Biochemist: The target is a transcription regulator AsnC/Lrp ligand binding domain-containing protein from Bacillales.

Target sequence: MYNLQAMDESGTIEGYTVKINRAKAGYKLLAFVLVVIDRTEQIPAFRAFVSDCAEVLECHHLAGEYDYLLKVLVEDTGELEKFLSHTLKSVPGVIRSNTMISLSSLKEKWNR

Starting antibody Fv, numbered sequentially along each chain: VH: DVQLVESGGGLVQPGGSRKLSCAASGFTVIWAYVHWVRQAPEKGLEWVAYIKYAEDMKYYADTVKGRFTISRDNPKNTLFLQMTSLRSEDTAMYYCARLGKQFFSTTFFLDVWGAGTTVTVSS VL: DIQLTQSPASLAVSLGQRVTISCRASESLFEFNENRLQWYQQKPGQPPKLLIYAASKLASGVPARFSGSGSGTDFSLNIHPVEEDDIAMYFCQQDFSRPITFGGGTKLEIK

Backbone model:
Amino acid sequence: MYNLQAMDESGTIEGYTVKINRAKAGYKLLAFVLVVIDRTEQIPAFRAFVSDCAEVLECHHLAGEYDYLLKVLVEDTGELEKFLSHTLKSVPGVIRSNTMISLSSLKEKWNR
Amino acid sequence: DVQLVESGGGLVQPGGSRKLSCAASGFTVIWAYVHWVRQAPEKGLEWVAYIKYAEDMKYYADTVKGRFTISRDNPKNTLFLQMTSLRSEDTAMYYCARLGKQFFSTTFFLDVWGAGTTVTVSS
Amino acid sequence: DIQLTQSPASLAVSLGQRVTISCRASESLFEFNENRLQWYQQKPGQPPKLLIYAASKLASGVPARFSGSGSGTDFSLNIHPVEEDDIAMYFCQQDFSRPITFGGGTKLEIK
Repeated sequence: MYNLQAMDESGTIEGYTVKINRAKAGYKLLAFVLVVIDRTEQIPAFRAFVSDCAEVLECHHLAGEYDYLLKVLVEDTGELEKFLSHTLKSVPGVIRSNTMISLSSLKEKWNR
Repeated sequence: DVQLVESGGGLVQPGGSRKLSCAASGFTVIWAYVHWVRQAPEKGLEWVAYIKYAEDMKYYADTVKGRFTISRDNPKNTLFLQMTSLRSEDTAMYYCARLGKQFFSTTFFLDVWGAGTTVTVSS
Repeated sequence: DIQLTQSPASLAVSLGQRVTISCRASESLFEFNENRLQWYQQKPGQPPKLLIYAASKLASGVPARFSGSGSGTDFSLNIHPVEEDDIAMYFCQQDFSRPITFGGGTKLEIK
């Protein structure tokens, strides 16, 4: 199954990504990654991954189609590609993900 | 408890080789990123290398590139720094340090450090 | 690479005084609504220990007499009142861009 959204946001499609490539070359990327875990027995491994992986800043348990939302910070687009295609896929039970790249943060105020 | 323990330092002649180890406990080195940082006796801290999950995600300071190789033994939860073609300017205390994070912040910092192991390069 | 310049290189102060250590970056460290600058303390014979992250946020277990300030390219670590336990080297560090880099360090002595 293709994830065309992750490919588009990685800046791989030049004709459609001119704006994205110019804005993001050489700068860190903040991304929000929705994740589906296949089976309940795989949640402990997922929690260990979230705890240990420095690139995962936040993890939120969701109601609905997706199980978790990850807030992820990586060094550049190549690093995001490796995170999605290698690091995240190494976690047992992660069967689907959907990625949104933050272009800017307009308001952040948390009671935590 | 989270710990990092370096070993393998010692005296070595210029041009020689030495392999350092960094044993980790309380977390998994596969997903967490451990850095090598060195400190010459009268100088500040210098970042040296780190390794991420993928085998081709190894990063080196320009001062050691081509001479040092970082690697990881996942079953032993241990990292290594293979040093070759050693020079007198490589004399330093070598630390390994884990890249940490904090909720409600996007910054990265080195939160757990080992006690270090000394490499002395002298003729 | 981002260069971090610390000043002074060393200083000696009396107990109870205020110490200010400066760190200047070769380019702005502001990104994602945070200044990406950390401060570490290294006591003699020990590895570094995190004091401040994101320029001004106190790490867990660090006494309130330590504080950080600044933005963009100019940052300061403040210690008040200085205690004997504060004899150490102090380093700033940036995580704005790879590779991470450290300041040259500041040695604090009493008297």

Structural biologist: Every structure and binding change here is predicted by a computational model, not measured.

Biochemist: Would heavy-chain T106L with light-chain S97M tighten or loosen the grip on the target?

Structural biologist: Loosen it greatly, by prediction. Heavy-chain Thr106 rests against target Leu57, while light-chain Ser97 has no steady contact. With both enlarged, the model cannot place the antibody reliably, so the cause is unclear. The starting design remains the current lead.

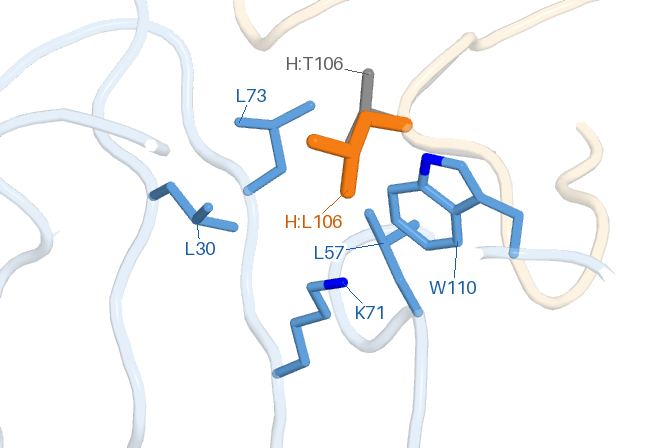
Heavy-chain T106L near target Leu57, Leu73 and Trp110, with the old side chain gray, the new one orange and target residues blue. Each close-up shows one of several predicted models, with close polar atoms joined by dashes; the text counts only contacts that most of the models share.

Biochemist: Do heavy-chain A54D and L99I improve recognition of the target?

Structural biologist: No; predicted recognition is about the same. Heavy-chain Asp54 hydrogen-bonds to target His86, where alanine had no steady partner. But Ile99 only grazes target Ala54, which leucine leans on, and heavy-chain Tyr59 loses its bond to target Glu79. Gains and losses may cancel, and neither edit stays.

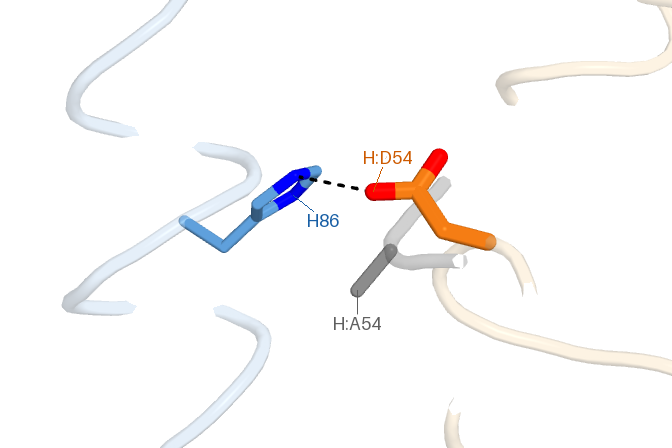
Heavy-chain A54D beside target His86.

Biochemist: Tell me whether heavy-chain D56W and F108N improve affinity.

Structural biologist: No, computed affinity is steady. Trp56 trades aspartate's salt bridge to target Lys82 for contact with Lys82 and His86. Asn108 largely gives up phenylalanine's fit against target Ala54, Glu55, Leu57 and Leu73. New heavy-chain bonds to target Glu75 may compensate. The current lead stands.

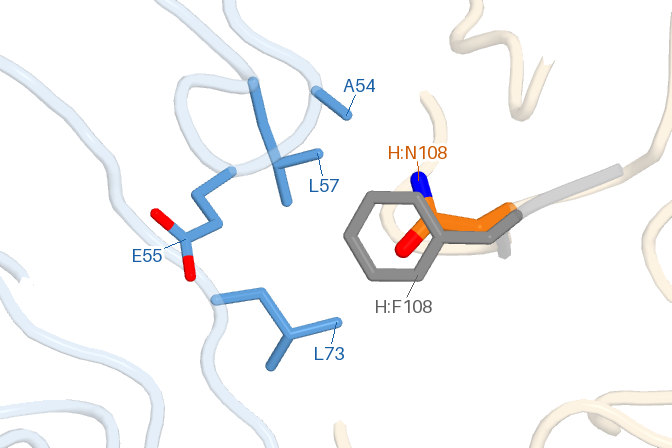
Heavy-chain F108N with target Ala54, Glu55, Leu57 and Leu73.

Biochemist: Can heavy-chain K101Y and F108W be regarded as beneficial?

Structural biologist: No, they look inconsequential in the model. Lys101 in CDR-H3 hydrogen-bonds to the backbone of target Val50, Cys53 and Val56, whereas tyrosine only lies against target Ala54. The larger Trp108 reaches target Lys28, Val74 and Glu75 and bonds to the Ala54 backbone, perhaps offsetting that loss. Neither is kept.

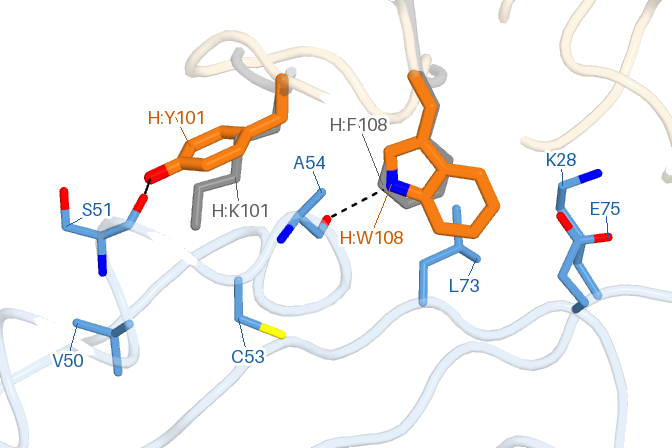
Heavy-chain K101Y and F108W among target Val50, Cys53, Ala54, Leu73 and Glu75.

Biochemist: How do heavy-chain K101V and F104I look for binding?

Structural biologist: Poor; predicted binding deteriorates sharply, and both are dropped. Valine cannot make Lys101's side-chain hydrogen bonds, and isoleucine removes the ring that meets target Trp110. No dependable complex emerges to show which matters, and the previous round tolerated losing that lysine.

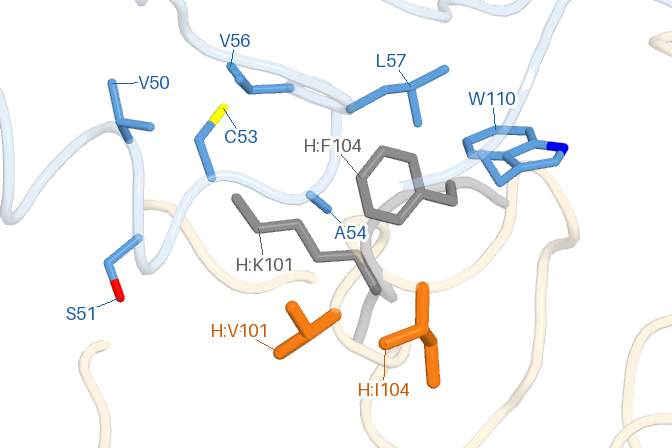
Heavy-chain K101V and F104I with target Val50, Cys53, Val56 and Trp110.

Biochemist: What happens if we go with heavy-chain Y53L and A54S?

Structural biologist: Nothing really; modelled binding is roughly unchanged. Tyr53 in CDR-H2 lies along a target helix at His86, Thr87 and Ser90, and leucine keeps the first two. Ser54, like alanine, finds no steady partner. A ring seems dispensable in this arrangement, and the current lead holds.

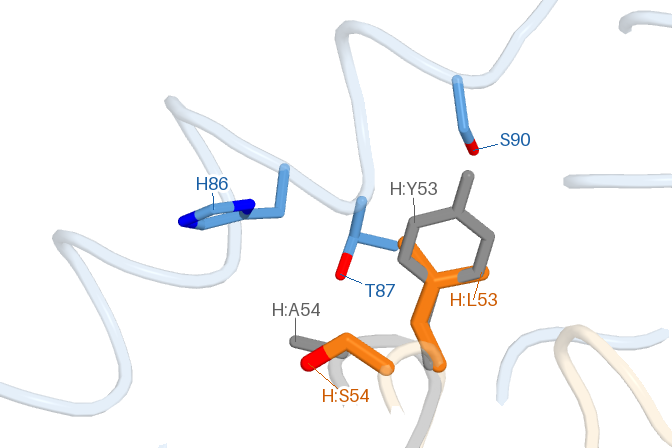
Heavy-chain Y53L and A54S near target His86, Thr87 and Ser90.

Biochemist: Would heavy-chain Y53F with light-chain I100P tighten or loosen the grip?

Structural biologist: Tighten it greatly, the model predicts. Phe53 leaves tyrosine's site and settles among target Glu55, Val74, Glu79, Lys82 and Phe83, where valine and phenylalanine offer nonpolar company. Light-chain position 100 has no steady contact before or after, but proline could shape CDR-L3, so the credit cannot be divided. This becomes the current lead.

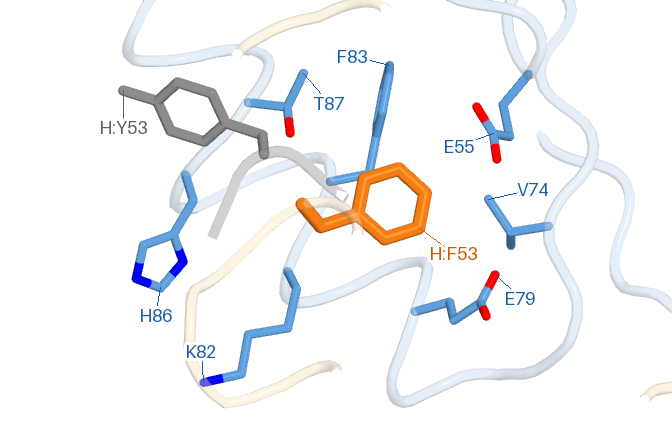
Heavy-chain Y53F among target Glu55, Val74, Phe83, His86 and Thr87.

Biochemist: Do heavy-chain Y33T and light-chain R36M improve recognition?

Structural biologist: Yes, predicted recognition improves. Heavy-chain Tyr33 leans on target Glu55 and hydrogen-bonds to Thr87; the shorter threonine bonds to Glu55 instead. Light-chain Arg36 sits close to target Lys28, positive against positive, while neutral methionine only brushes it, plausibly easing repulsion. Both edits join the current lead.

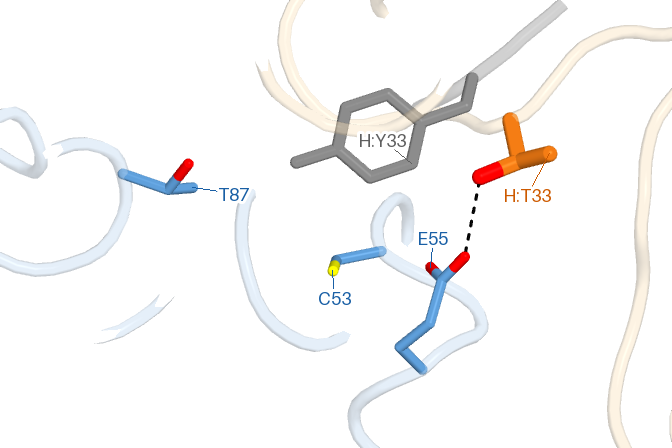
Heavy-chain Y33T with target Cys53, Glu55 and Thr87.

Biochemist: Tell me whether heavy-chain F104Y and light-chain F96R raise affinity.

Structural biologist: No, expected affinity holds steady. Heavy-chain Tyr104 leaves target Trp110 and skims Glu58. Light-chain Arg96 keeps only faint contact around target Tyr27, where phenylalanine rests. Neither ring contact appears essential, and the current lead is unchanged.

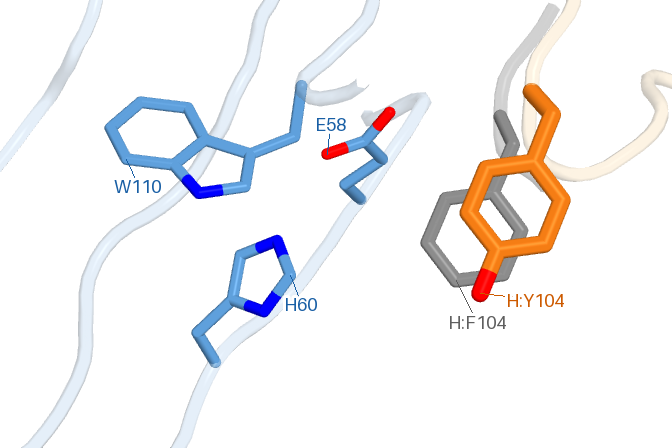
Heavy-chain F104Y near target Glu58, His60 and Trp110.

Biochemist: Can heavy-chain F53Y and T106V be considered beneficial?

Structural biologist: No, the prediction makes them inconsequential. Tyr53 now stays in phenylalanine's site by target Val74 and Phe83, losing Lys82 but hydrogen-bonding to the Glu79 backbone. So the hydroxyl can fit here. Val106, shaped like threonine, still meets target Leu57. Neither goes forward.

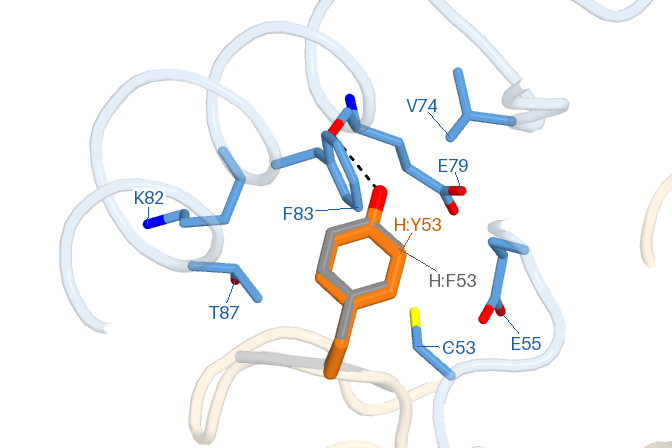
Heavy-chain F53Y among target Val74, Glu79, Lys82 and Phe83.

Biochemist: How do heavy-chain K52R and F104G look?

Structural biologist: Promising: computed binding improves, making this the current lead. Arg52 preserves lysine's salt bridges to target Glu55 and Glu79, and its broad charged group may suit that acidic pair. Gly104 all but abandons target Trp110, though it might let CDR-H3 relax. Heavy-chain Trp31 also gains a hydrogen bond to target Ser90. Either edit could be responsible.

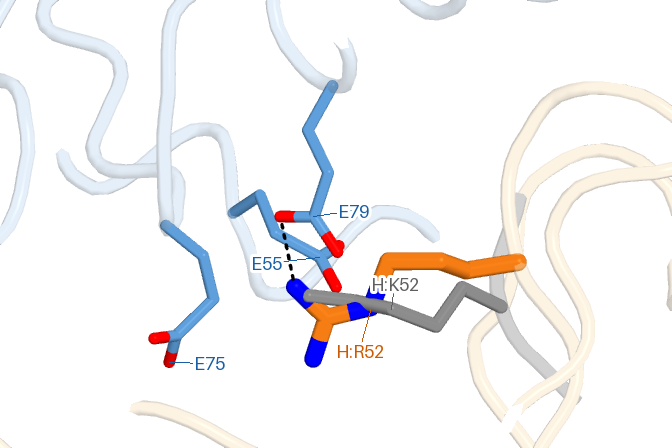
Heavy-chain K52R with target Glu55, Glu75 and Glu79.

Biochemist: What happens with heavy-chain Y59R and G104V?

Structural biologist: Predicted binding gets weaker, so both are discarded. Tyr59 hydrogen-bonds to target Glu79, but arginine finds no steady partner despite its complementary charge. Val104 grazes target Asn111 instead of Glu58 and Trp110. Heavy-chain Lys101 also loses its bonds to target Val50 and Cys53, perhaps because the loop shifts.

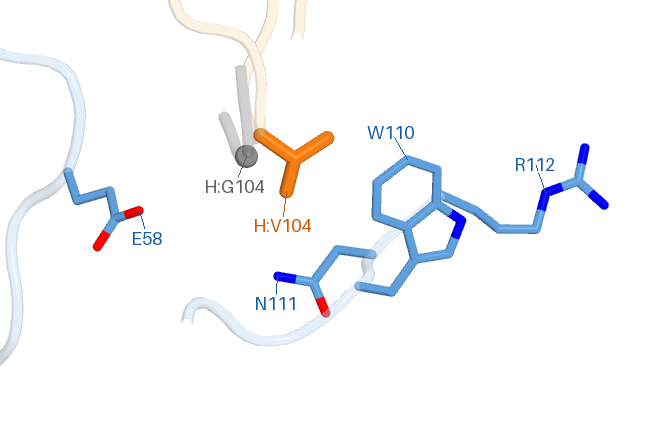
Heavy-chain G104V near target Glu58, Trp110, Asn111 and Arg112.

Biochemist: Would heavy-chain R52V and L99A tighten or loosen the grip?

Structural biologist: Loosen it greatly, in the model. Short, uncharged Val52 forfeits the salt bridges to target Glu55 and Glu79, and Ala99 scarcely reaches target Ala54, which leucine covers. The lost charge pairing is a likely cause, though it is not isolated. The current lead stays.

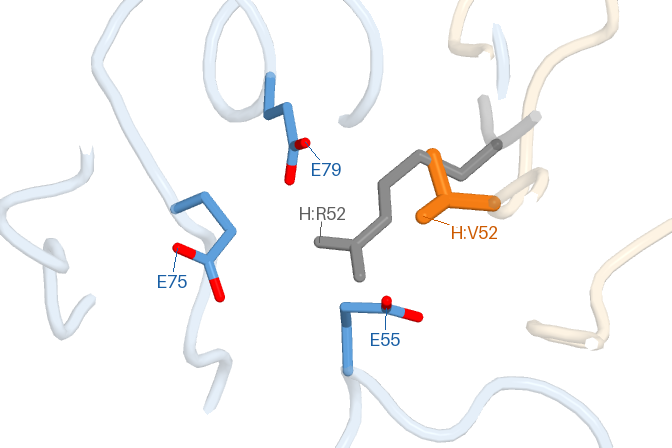
Heavy-chain R52V beside target Glu55, Glu75 and Glu79.

Biochemist: Do heavy-chain L99E and F108Y improve recognition?

Structural biologist: No, predicted recognition is far worse, and neither is kept. Leu99 and Phe108 both meet target Ala54, with the ring also covering Leu57 and Leu73. Glutamate may fit badly on that largely nonpolar patch beside target Glu55, and tyrosine adds further polarity. The complex is too uncertain to confirm either idea.

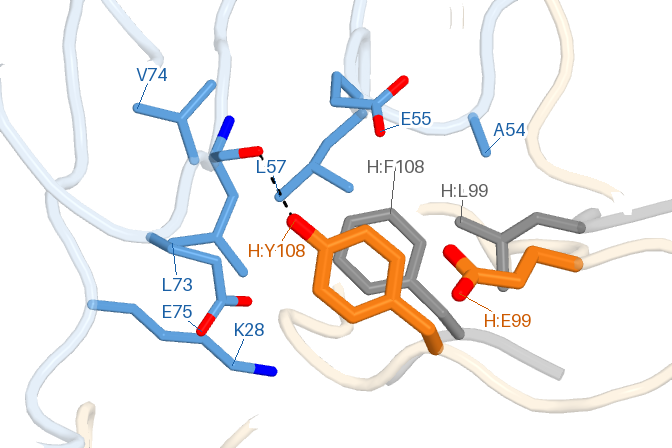
Heavy-chain F108Y and L99E around target Ala54, Glu55, Leu57 and Leu73.

Biochemist: Tell me whether heavy-chain F53Y with light-chain E31Q improves affinity.

Structural biologist: No, computed affinity drops steeply. Heavy-chain Tyr53 again bonds to the target's Glu79 backbone, but loses Val74 and Lys82. Light-chain Gln31 keeps glutamate's contact with target Tyr27 and bonds to the Lys28 backbone, while giving up a negative charge near that lysine. Heavy-chain Trp31 loses target Ala48 and its bond to Ser90. F53Y was tolerated earlier in another setting, so these contacts leave the cause open. Both edits are dropped.

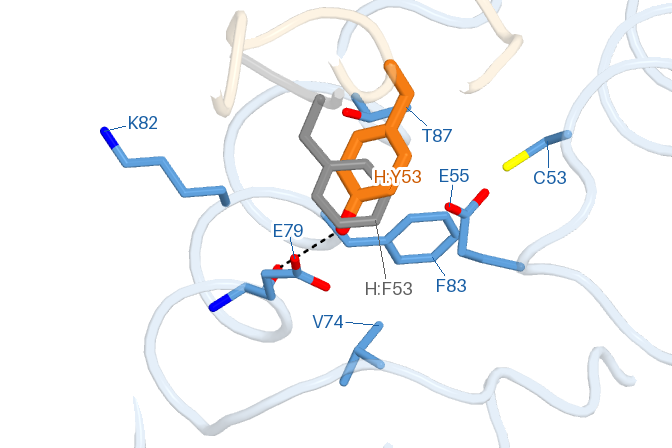
Heavy-chain F53Y with target Glu55, Val74, Glu79, Phe83 and Thr87.

Biochemist: Which design is best overall?

Structural biologist: The one from round eleven, with heavy-chain Y33T, K52R, Y53F and F104G and light-chain R36M and I100P. It has a confidently modelled interface and is predicted to bind far better than the start.

Final sequences: VH: DVQLVESGGGLVQPGGSRKLSCAASGFTVIWATVHWVRQAPEKGLEWVAYIRFAEDMKYYADTVKGRFTISRDNPKNTLFLQMTSLRSEDTAMYYCARLGKQFGSTTFFLDVWGAGTTVTVSS VL: DIQLTQSPASLAVSLGQRVTISCRASESLFEFNENMLQWYQQKPGQPPKLLIYAASKLASGVPARFSGSGSGTDFSLNIHPVEEDDIAMYFCQQDFSRPPTFGGGTKLEIK

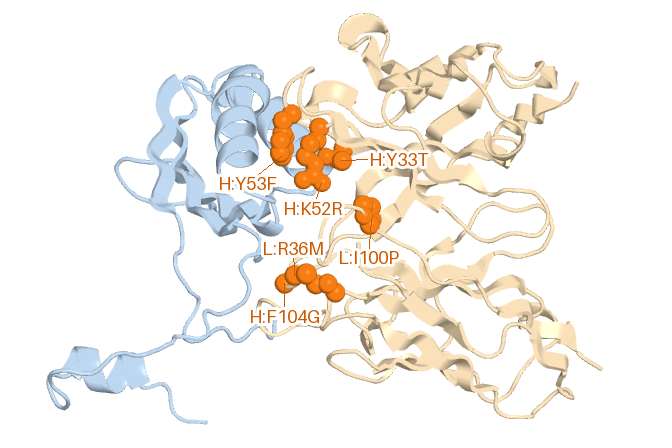
The whole final complex, with the target pale blue, the antibody pale orange and side chains that differ from the start as orange spheres.

Biochemist: What does this target want from a binder?

Structural biologist: The predictions favor positive and hydrogen-bonding groups facing its acidic residues. Heavy-chain Arg52 pairs with target Glu55 and Glu79, supported by the hydroxyls of Thr33 and Tyr59, while light-chain Arg98 pairs with target Asp76 and Glu79. Target Lys82 takes heavy-chain Asp56, and target Lys28 takes light-chain Asp95.

They also favor rings on its nonpolar patches: heavy-chain Trp31 at target Phe49 and Val91, heavy-chain Phe53 at target Val74 and Phe83, and heavy-chain Phe108 at target Leu57 and Leu73, although that last position accepts substitutes. In CDR-H3, the preferred design has Leu99 against target Ala54, Lys101 bonding to the target backbone, glycine at 104 and a compact residue at 106.

They lean against a positive charge crowding target Lys28, removing the charge at heavy-chain 52 or light-chain 31, a tiny or acidic residue at heavy-chain 99, and branched side chains at heavy-chain 104. Since every edit came paired with another, each of those cautions is an inference.